The target is a DUF5050 domain-containing protein from a Dehalococcoidia bacterium, possibly a single domain of it.

Target sequence: MNADGTGVVNLTNHPETDFFPSWSADSKKLAFVSQRDGNREIYVMNADGSKQTRLTNNDSSDEWPAWSSDGQHIAFTSRRDGNEEIYMMSPDGSNQTNLTNHPADDSYADWSPKSEGGNS

Starting nanobody, numbered sequentially along the chain: QVKLQESGGGLVQPGGSLRLSCASSVPVSSALITGWYRQAPGKQRELVAGILDSGHPLYADSVKGRFTISRDDAKNTVFLQMNSLTTEDTAVYYCNAIYSLPGRLPSYWGQGTQVTVSS

This is the structural model for those sequences.
């Protein structure tokens, strides 16, 4: 049963395994969840269904992709660290960063813009 | 410098509601994502909710259906409406904003506001 209520447009030719689509703001890219490789991972494709590419690859579920306004980042939820957390990545899947325990959290006092000579 | 100030915390009975505010010294719409996190004594800080610059919300499973994140660009403020509170929601709640700069994702935190759910 698909409890989220979204109809998956049959652009991927895998309608039974593909979920949670999210369009980039310019409508040129679609991020979505697919189980085609065994577990839920984030994929991206062109608006015409071409170049379907897996962006995440781990043993846990990754779900709920969402684009930033300029299309330069994709947020998603992940259970790869045991609990549900928000991750952020580049559209090509690189730079996957756990925002819940962002690496700068240990440098919270150190992670400030210091380019202007002020400590903040 | 980005400054974030949380308000709206306090003491509330189980089943009650609170609304948290995170006021920003810069336009909230310029943050890549603004979020609420919480930390109870002796526990790790955990996600509560986030809202992208696009306006799209994300929620932790434990709060879905009870909490709503929203953004008011005219007030430079992100809100967290918390309904149906339980003692497990007791924590310090922190606002966090992450920005996108070339090659960097700088992160800013508020000082936190205490939420206590107790009979």
């Amino acid at each position: 049963m698909n409890a989220d209520g979204t109809g998956v447009v049959n652009l991927t030719n895998h309608p039974e395994t593909d979920f949670f689509p999210s369009w980039s703001a310019d409508s040129k890219k679609l991020a979505f969840v697919s189980q085609r490789d065994g577990n839920r991972e984030i994929y991206v494709m062109n608006a015409d269904g071409s170049k379907q590419t897996r962006l995440t690859n781990n043993d846990s579920s990754d779900e709920w992709p969402a684009w930033s306004s300029d299309g330069q980042h994709i947020a998603f939820t992940s259970r790869r660290d045991g609990n549900e957390e928000i991750y952020m990545m580049s559209p090509d899947g690189s730079n996957q960063t756990n925002l819940t325990n962002h690496p700068a959290d240990d440098s919270y006092a150190d992670w400030s813009p210091k380019s202007e000579g002020g400590n903040s | 410098q980005v400054k974030l100030q949380e308000s709206g915390g306090g003491l509330v009975q189980p089943g009650g509601s609170l609304r948290l505010s995170c006021a920003s010294s810069v336009p909230v719409s310029s943050a890549l994502i603004t979020g609420w996190y919480r930390q109870a004594p002796g526990k790790q800080r955990e996600l509560v909710a986030g809202i992208l610059d696009s306006g799209h919300p994300l929620y932790a499973d434990s709060v879905k259906g009870r909490f709503t994140i929203s953004r008011d660009d005219a007030k430079n403020t992100v809100f967290l409406q918390m309904n149906s509170l339980t003692t497990e929601d007791t924590a310090v709640y922190y606002c966090n904003a992450i920005y996108s700069l070339p090659g960097r994702l700088p992160s800013y935190w508020g000082q936190g506001t205490q939420v206590t759910v107790s009979s």

All structures and changes in binding described here are computed, not measured.

The first candidate puts tryptophan in place of the binder's Leu58, in CDR2, and comes out about level in the prediction. Leucine packs against the target's Trp64 and Ile86. Tryptophan keeps both, reaches Ala66, Ala75 and Thr77, and hydrogen-bonds to the Trp64 backbone. The pose shifts, however, and the binder's Leu52, Ser54 and Asp61 each lose a contact, which may offset the gains. The starting design remains the parent.

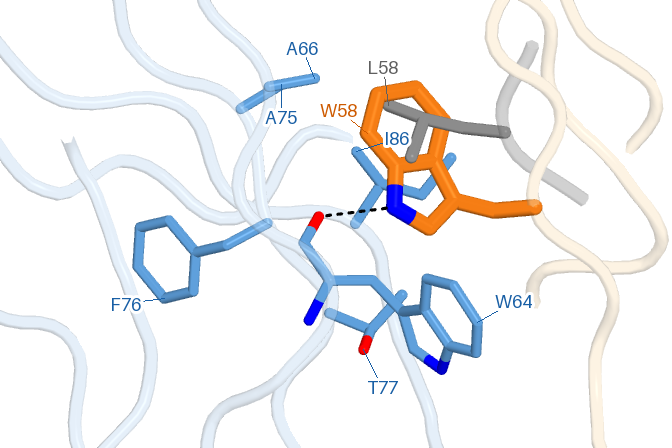
Tryptophan in place of Leu58 near the target's Trp64, Ala75 and Ile86, with the old side chain gray, the new one orange and target residues blue. Throughout, dashed lines are the polar contacts of just the one model drawn; only those that persist from model to model count as bonds in the text.

With asparagine in place of Asp53 and alanine in place of Ser54, both in CDR2, the binder comes out behind in the prediction. In the parent, Asp53 hydrogen-bonds to the side chain and backbone of the target's Ser69, and Ser54 to the Trp67 backbone. Removing a charge and a hydroxyl could weaken this polar cluster, but no reliable pose emerges to show it. Both swaps are dropped.

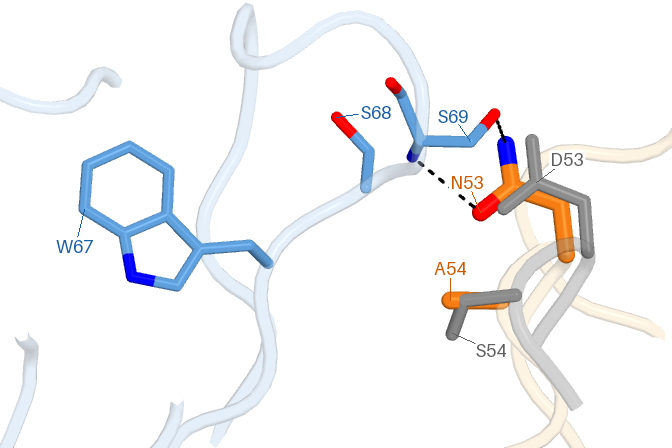
Asparagine and alanine in place of Asp53 and Ser54, beside the target's Trp67, Ser68 and Ser69.

Tyrosine in place of Asp53, together with methionine in place of Ile98 in CDR3, comes out far behind in the prediction. A bulky ring may fit poorly where aspartate meets the target's Ser68 and Ser69, while methionine could disturb Ile98's packing on target Leu99. The pose is too uncertain to tell, and the parent stands.

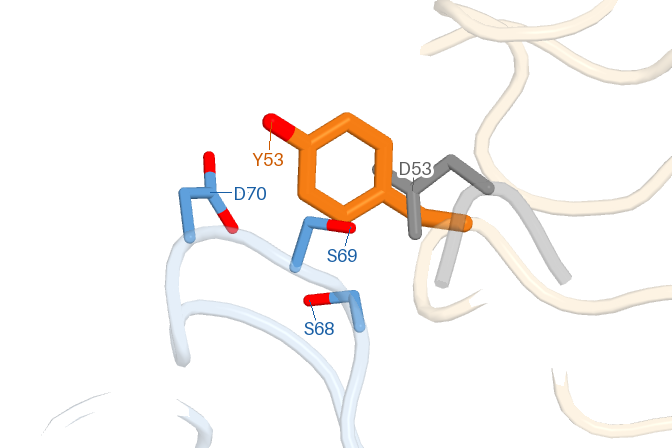
Tyrosine in place of Asp53, laid onto the parent's pose by the target's Ser68, Ser69 and Asp70.

Threonine in place of Ser54 and arginine in place of CDR3's Leu101 bring the binder out ahead in the prediction. Threonine gives up the hydrogen bond to the target's Trp67 but packs on Ser68 as well as Ser69. Neither residue at binder position 101 holds a steady contact. As the pose shifts, the binder's Leu105 settles against target Met88 and Thr97. The added packing may explain the gain, though neither swap can be credited alone. This candidate becomes the parent.

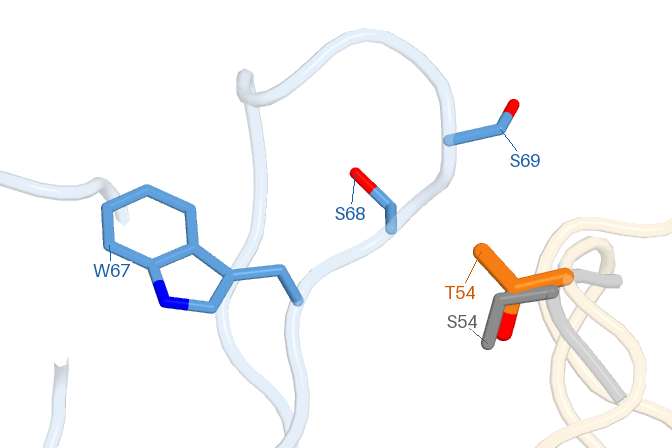
Threonine in place of Ser54, next to the target's Trp67, Ser68 and Ser69.

The prediction is essentially unchanged by arginine in place of the binder's Pro102, in CDR3. Proline has no lasting contact, and arginine only grazes the target's Pro113 and Glu116. The framework gains contacts around target Asn83, Glu84 and Ile86, while binder Ile33 leaves Ile86. The swap is not kept.

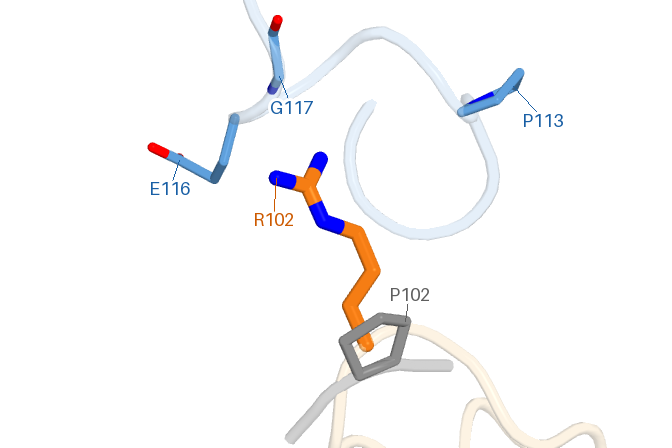
Arginine in place of Pro102 near the target's Pro113 and Glu116, with the old binder laid onto the new pose.

A candidate with tryptophan in place of Leu32, in CDR1, comes out far behind in the prediction. Leucine rests against the target's His73 and Met88, whereas the tryptophan version cannot be placed with confidence. The site probably lacks room for an indole ring, and leucine stays.

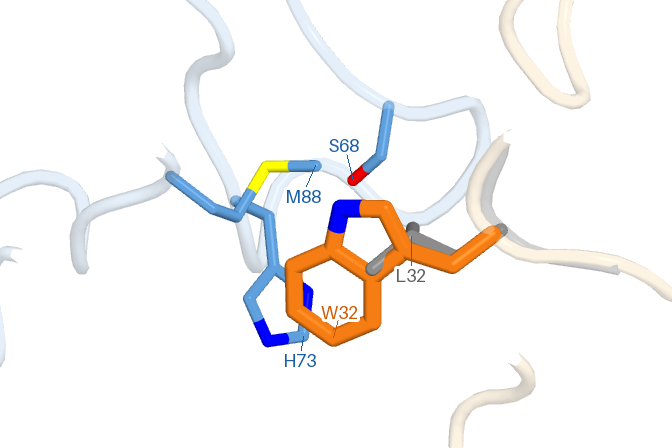
Tryptophan in place of Leu32, laid onto the parent's pose near the target's Ser68, His73 and Met88.

Isoleucine in place of CDR2's Tyr59, paired with phenylalanine in place of CDR3's Leu105, comes out well behind in the prediction. Tyr59 only brushes the target's Glu84, while isoleucine packs on Trp64 and makes a backbone hydrogen bond there. Phenylalanine keeps target Met88 and trades Thr97 for His73 and Leu99. The binder's Leu58 slips off target Ile86, but the contacts do not clearly explain so large a drop. Neither swap is retained.

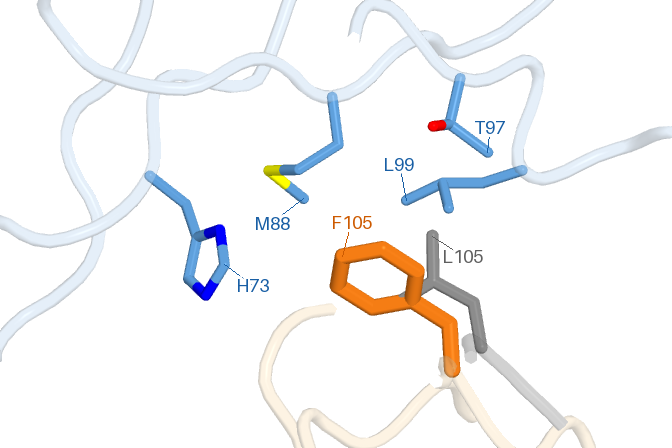
Phenylalanine in place of Leu105, among the target's His73, Met88, Thr97 and Leu99.

With valine in place of the binder's Ser107, in CDR3, the candidate comes out far behind in the prediction. Serine has no steady contact, and valine scarcely reaches the target's Leu99. Binder Leu58 loses target Ile86, and binder Leu105 loses Thr97. A branched side chain may reshape the loop and unseat the binder, so the parent keeps serine.

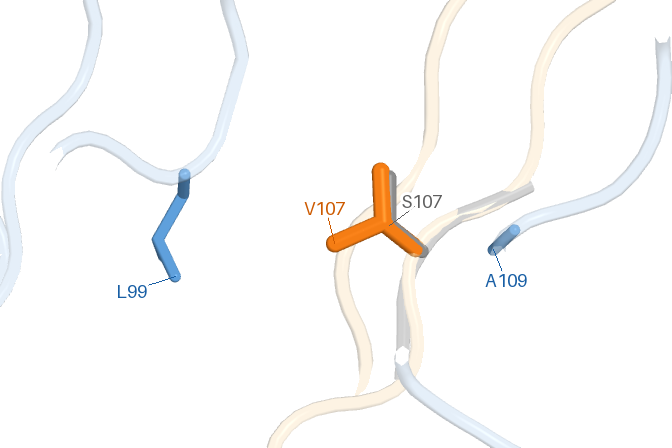
Valine in place of Ser107 near the target's Leu99 and Ala109, with the old binder laid onto the new pose.

Glutamate in place of Asp53 also comes out far behind in the prediction. It preserves the charge and both hydrogen bonds to the target's Ser69, yet binder Leu32, Leu52 and Thr54 lose their packing on target His73, Ala75 and Ser68, respectively. One extra methylene seems to hold those bonds at the cost of displacing its neighbors. Aspartate stays.

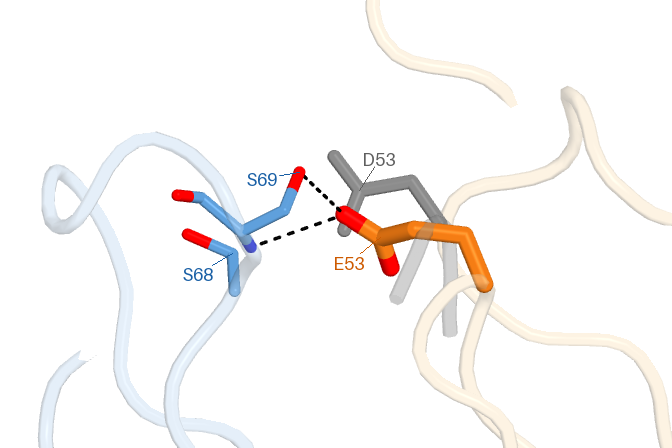
Glutamate in place of Asp53, beside the target's Ser68 and Ser69.

Putting tyrosine in place of CDR2's Leu52 and lysine in place of Leu105 leaves the binder far behind in the prediction. The leucines pack on the target's Ala66 and Ala75, and on Met88 and Thr97, respectively. Extra bulk at the first site or charge at the second could be responsible, but there is no dependable pose. Both leucines remain.

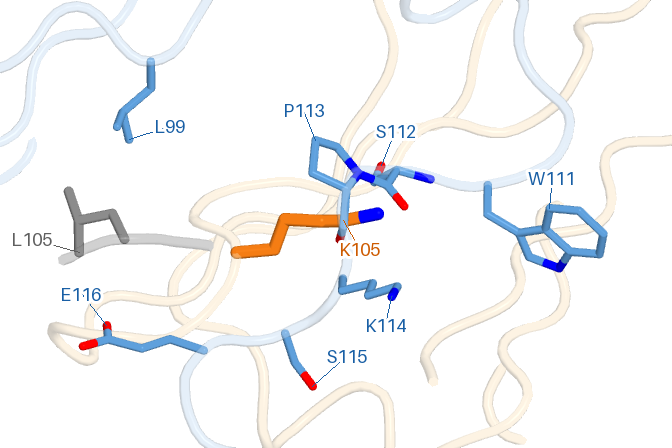
Lysine in place of Leu105, laid onto the parent's pose, with the target's Leu99, Trp111 and Glu116.

Threonine in place of the binder's Asn96, at the base of CDR3, comes out behind in the prediction and is dropped. The pose moves, but neither residue steadily touches the target, so the contacts offer no explanation.

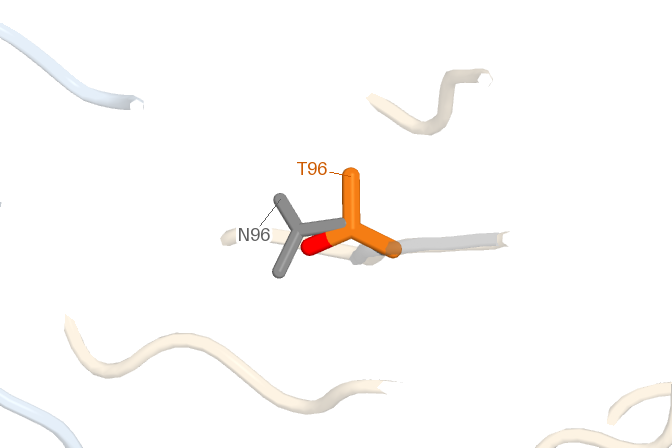
Threonine in place of Asn96, with the old binder laid onto the new pose and no target residue close enough to draw.

A candidate carrying aspartate in place of CDR2's His56 and leucine in place of Ile98 comes out behind in the prediction. Histidine packs on the target's Ala66, a contact aspartate fails to keep. Leucine still meets target Leu99, but the binder's Leu105 leaves Met88 and Thr97. Lost packing in both loops is a plausible cause, and the parent is unchanged.

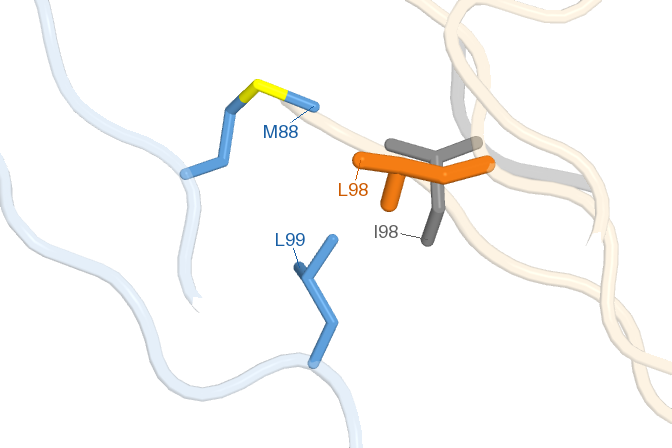
Leucine in place of Ile98, near the target's Met88 and Leu99.

With lysine in place of Leu58 and asparagine in place of Pro102, the binder comes out behind in the prediction. Lysine hydrogen-bonds to the target's Trp64 backbone and touches Ala75 and Ile86, but loses the packing on Trp64. Binder position 102 still has no steady contact. A charge may suit this largely nonpolar patch poorly, though either swap could be responsible. Neither is kept.

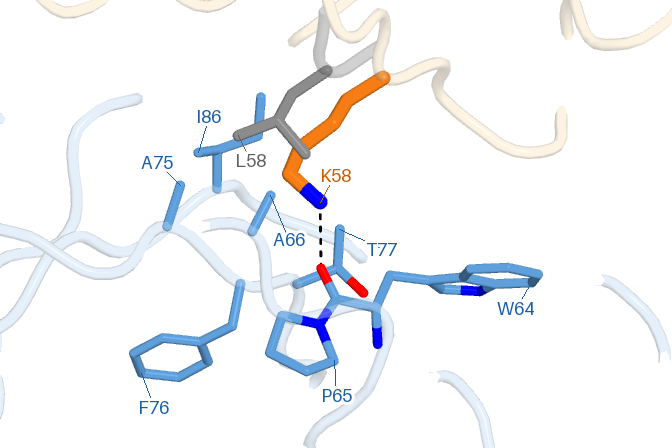
Lysine in place of Leu58, among the target's Trp64, Ala75 and Ile86.

Phenylalanine in place of the binder's Ser107 and glutamine in place of its CDR3 neighbor Tyr108 come out far behind in the prediction. Neither position holds a steady contact before or after, yet binder Leu105 lifts away from the target's Met88 and Thr97. As with valine at 107, an indirect effect on the loop seems likely, and the swaps are discarded.

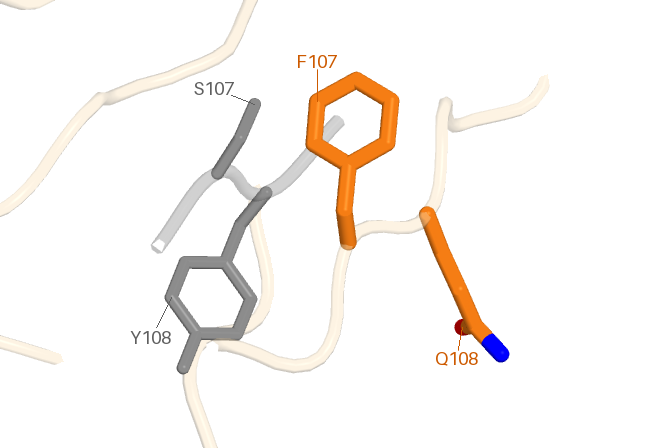
Phenylalanine and glutamine in place of Ser107 and Tyr108, with the old binder laid onto the new pose and no target residue close enough to draw.

Tyrosine in place of Leu58 comes out ahead in the prediction. It keeps leucine's packing on the target's Trp64 and Ile86, adds Ala75 and Thr77, and hydrogen-bonds to the backbones of both Trp64 and Ala75. Binder Ile33 and Tyr37 also gain target Leu99, and binder Ile98 gains His102. Tryptophan and lysine bond only to Trp64, so a ring tipped with a hydroxyl appears to fit this site better. This candidate is the new parent.

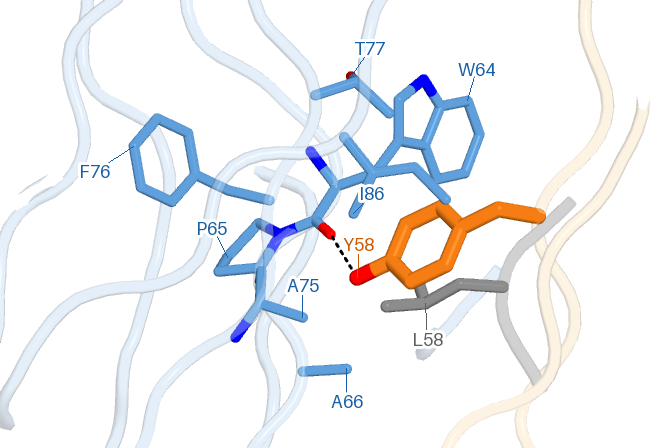
Tyrosine in place of Leu58, among the target's Trp64, Ala75, Thr77 and Ile86.

Lysine in place of both Asp53 and CDR3's Arg104 comes out far behind in the prediction. Lys53 still touches the target's Ser68 and Ser69 but forms neither of aspartate's hydrogen bonds. Lys104 packs on target Tyr108, losing arginine's salt bridge to Asp105, and binder Ile33 leaves target Met88 and Leu99. Losing both polar anchors probably matters, though their shares cannot be separated. The parent stands.

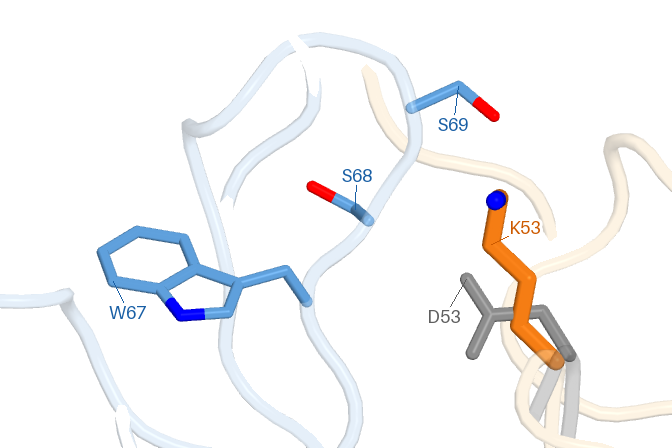
Lysine in place of Asp53 by the target's Trp67, Ser68 and Ser69, with the old binder laid onto the new pose.

The best design carries Thr54, Tyr58 and Arg101. It comes out far ahead of the start in the prediction, with a moderately confident interface.

Final sequence: QVKLQESGGGLVQPGGSLRLSCASSVPVSSALITGWYRQAPGKQRELVAGILDTGHPYYADSVKGRFTISRDDAKNTVFLQMNSLTTEDTAVYYCNAIYSRPGRLPSYWGQGTQVTVSS

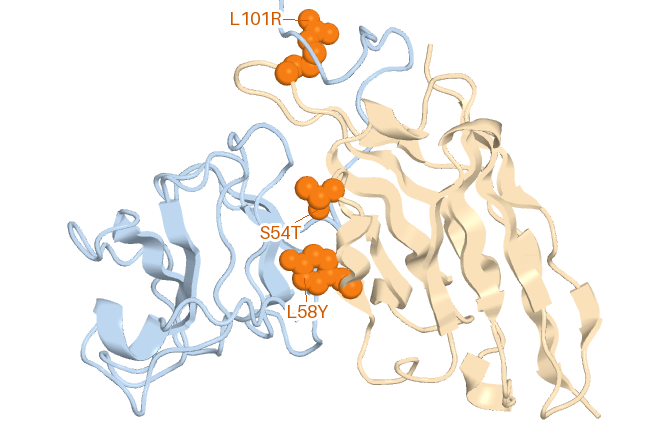
The final complex, with the target pale blue, the binder pale orange and the side chains that differ from the start as orange spheres.

The predictions favor a binder that covers the target's nonpolar surface and pins its edges with polar contacts. Tyrosine at binder position 58 packs among target Trp64, Ala75, Thr77 and Ile86 while bonding to the backbone. Aspartate at 53 appears to have the right reach for target Ser69, with Thr54 packing alongside. Medium-sized aliphatic side chains at binder positions 32, 33, 47, 52, 98 and 105 cover target Ala66, His73, Ala75, Ile86, Met88 and Leu99. Binder Asp61 and Arg104 form salt bridges to target Arg79 and Asp105.

The modelled results argue against lengthening Asp53, putting a large ring at binder position 32, or replacing Ser107 with a larger hydrophobic residue. They also caution against charges at binder positions 56, 58 and 105, although those appear only in paired swaps. CDR3 residues with no steady contact, such as Asn96, still deserve care, because changing them can shift the predicted pose.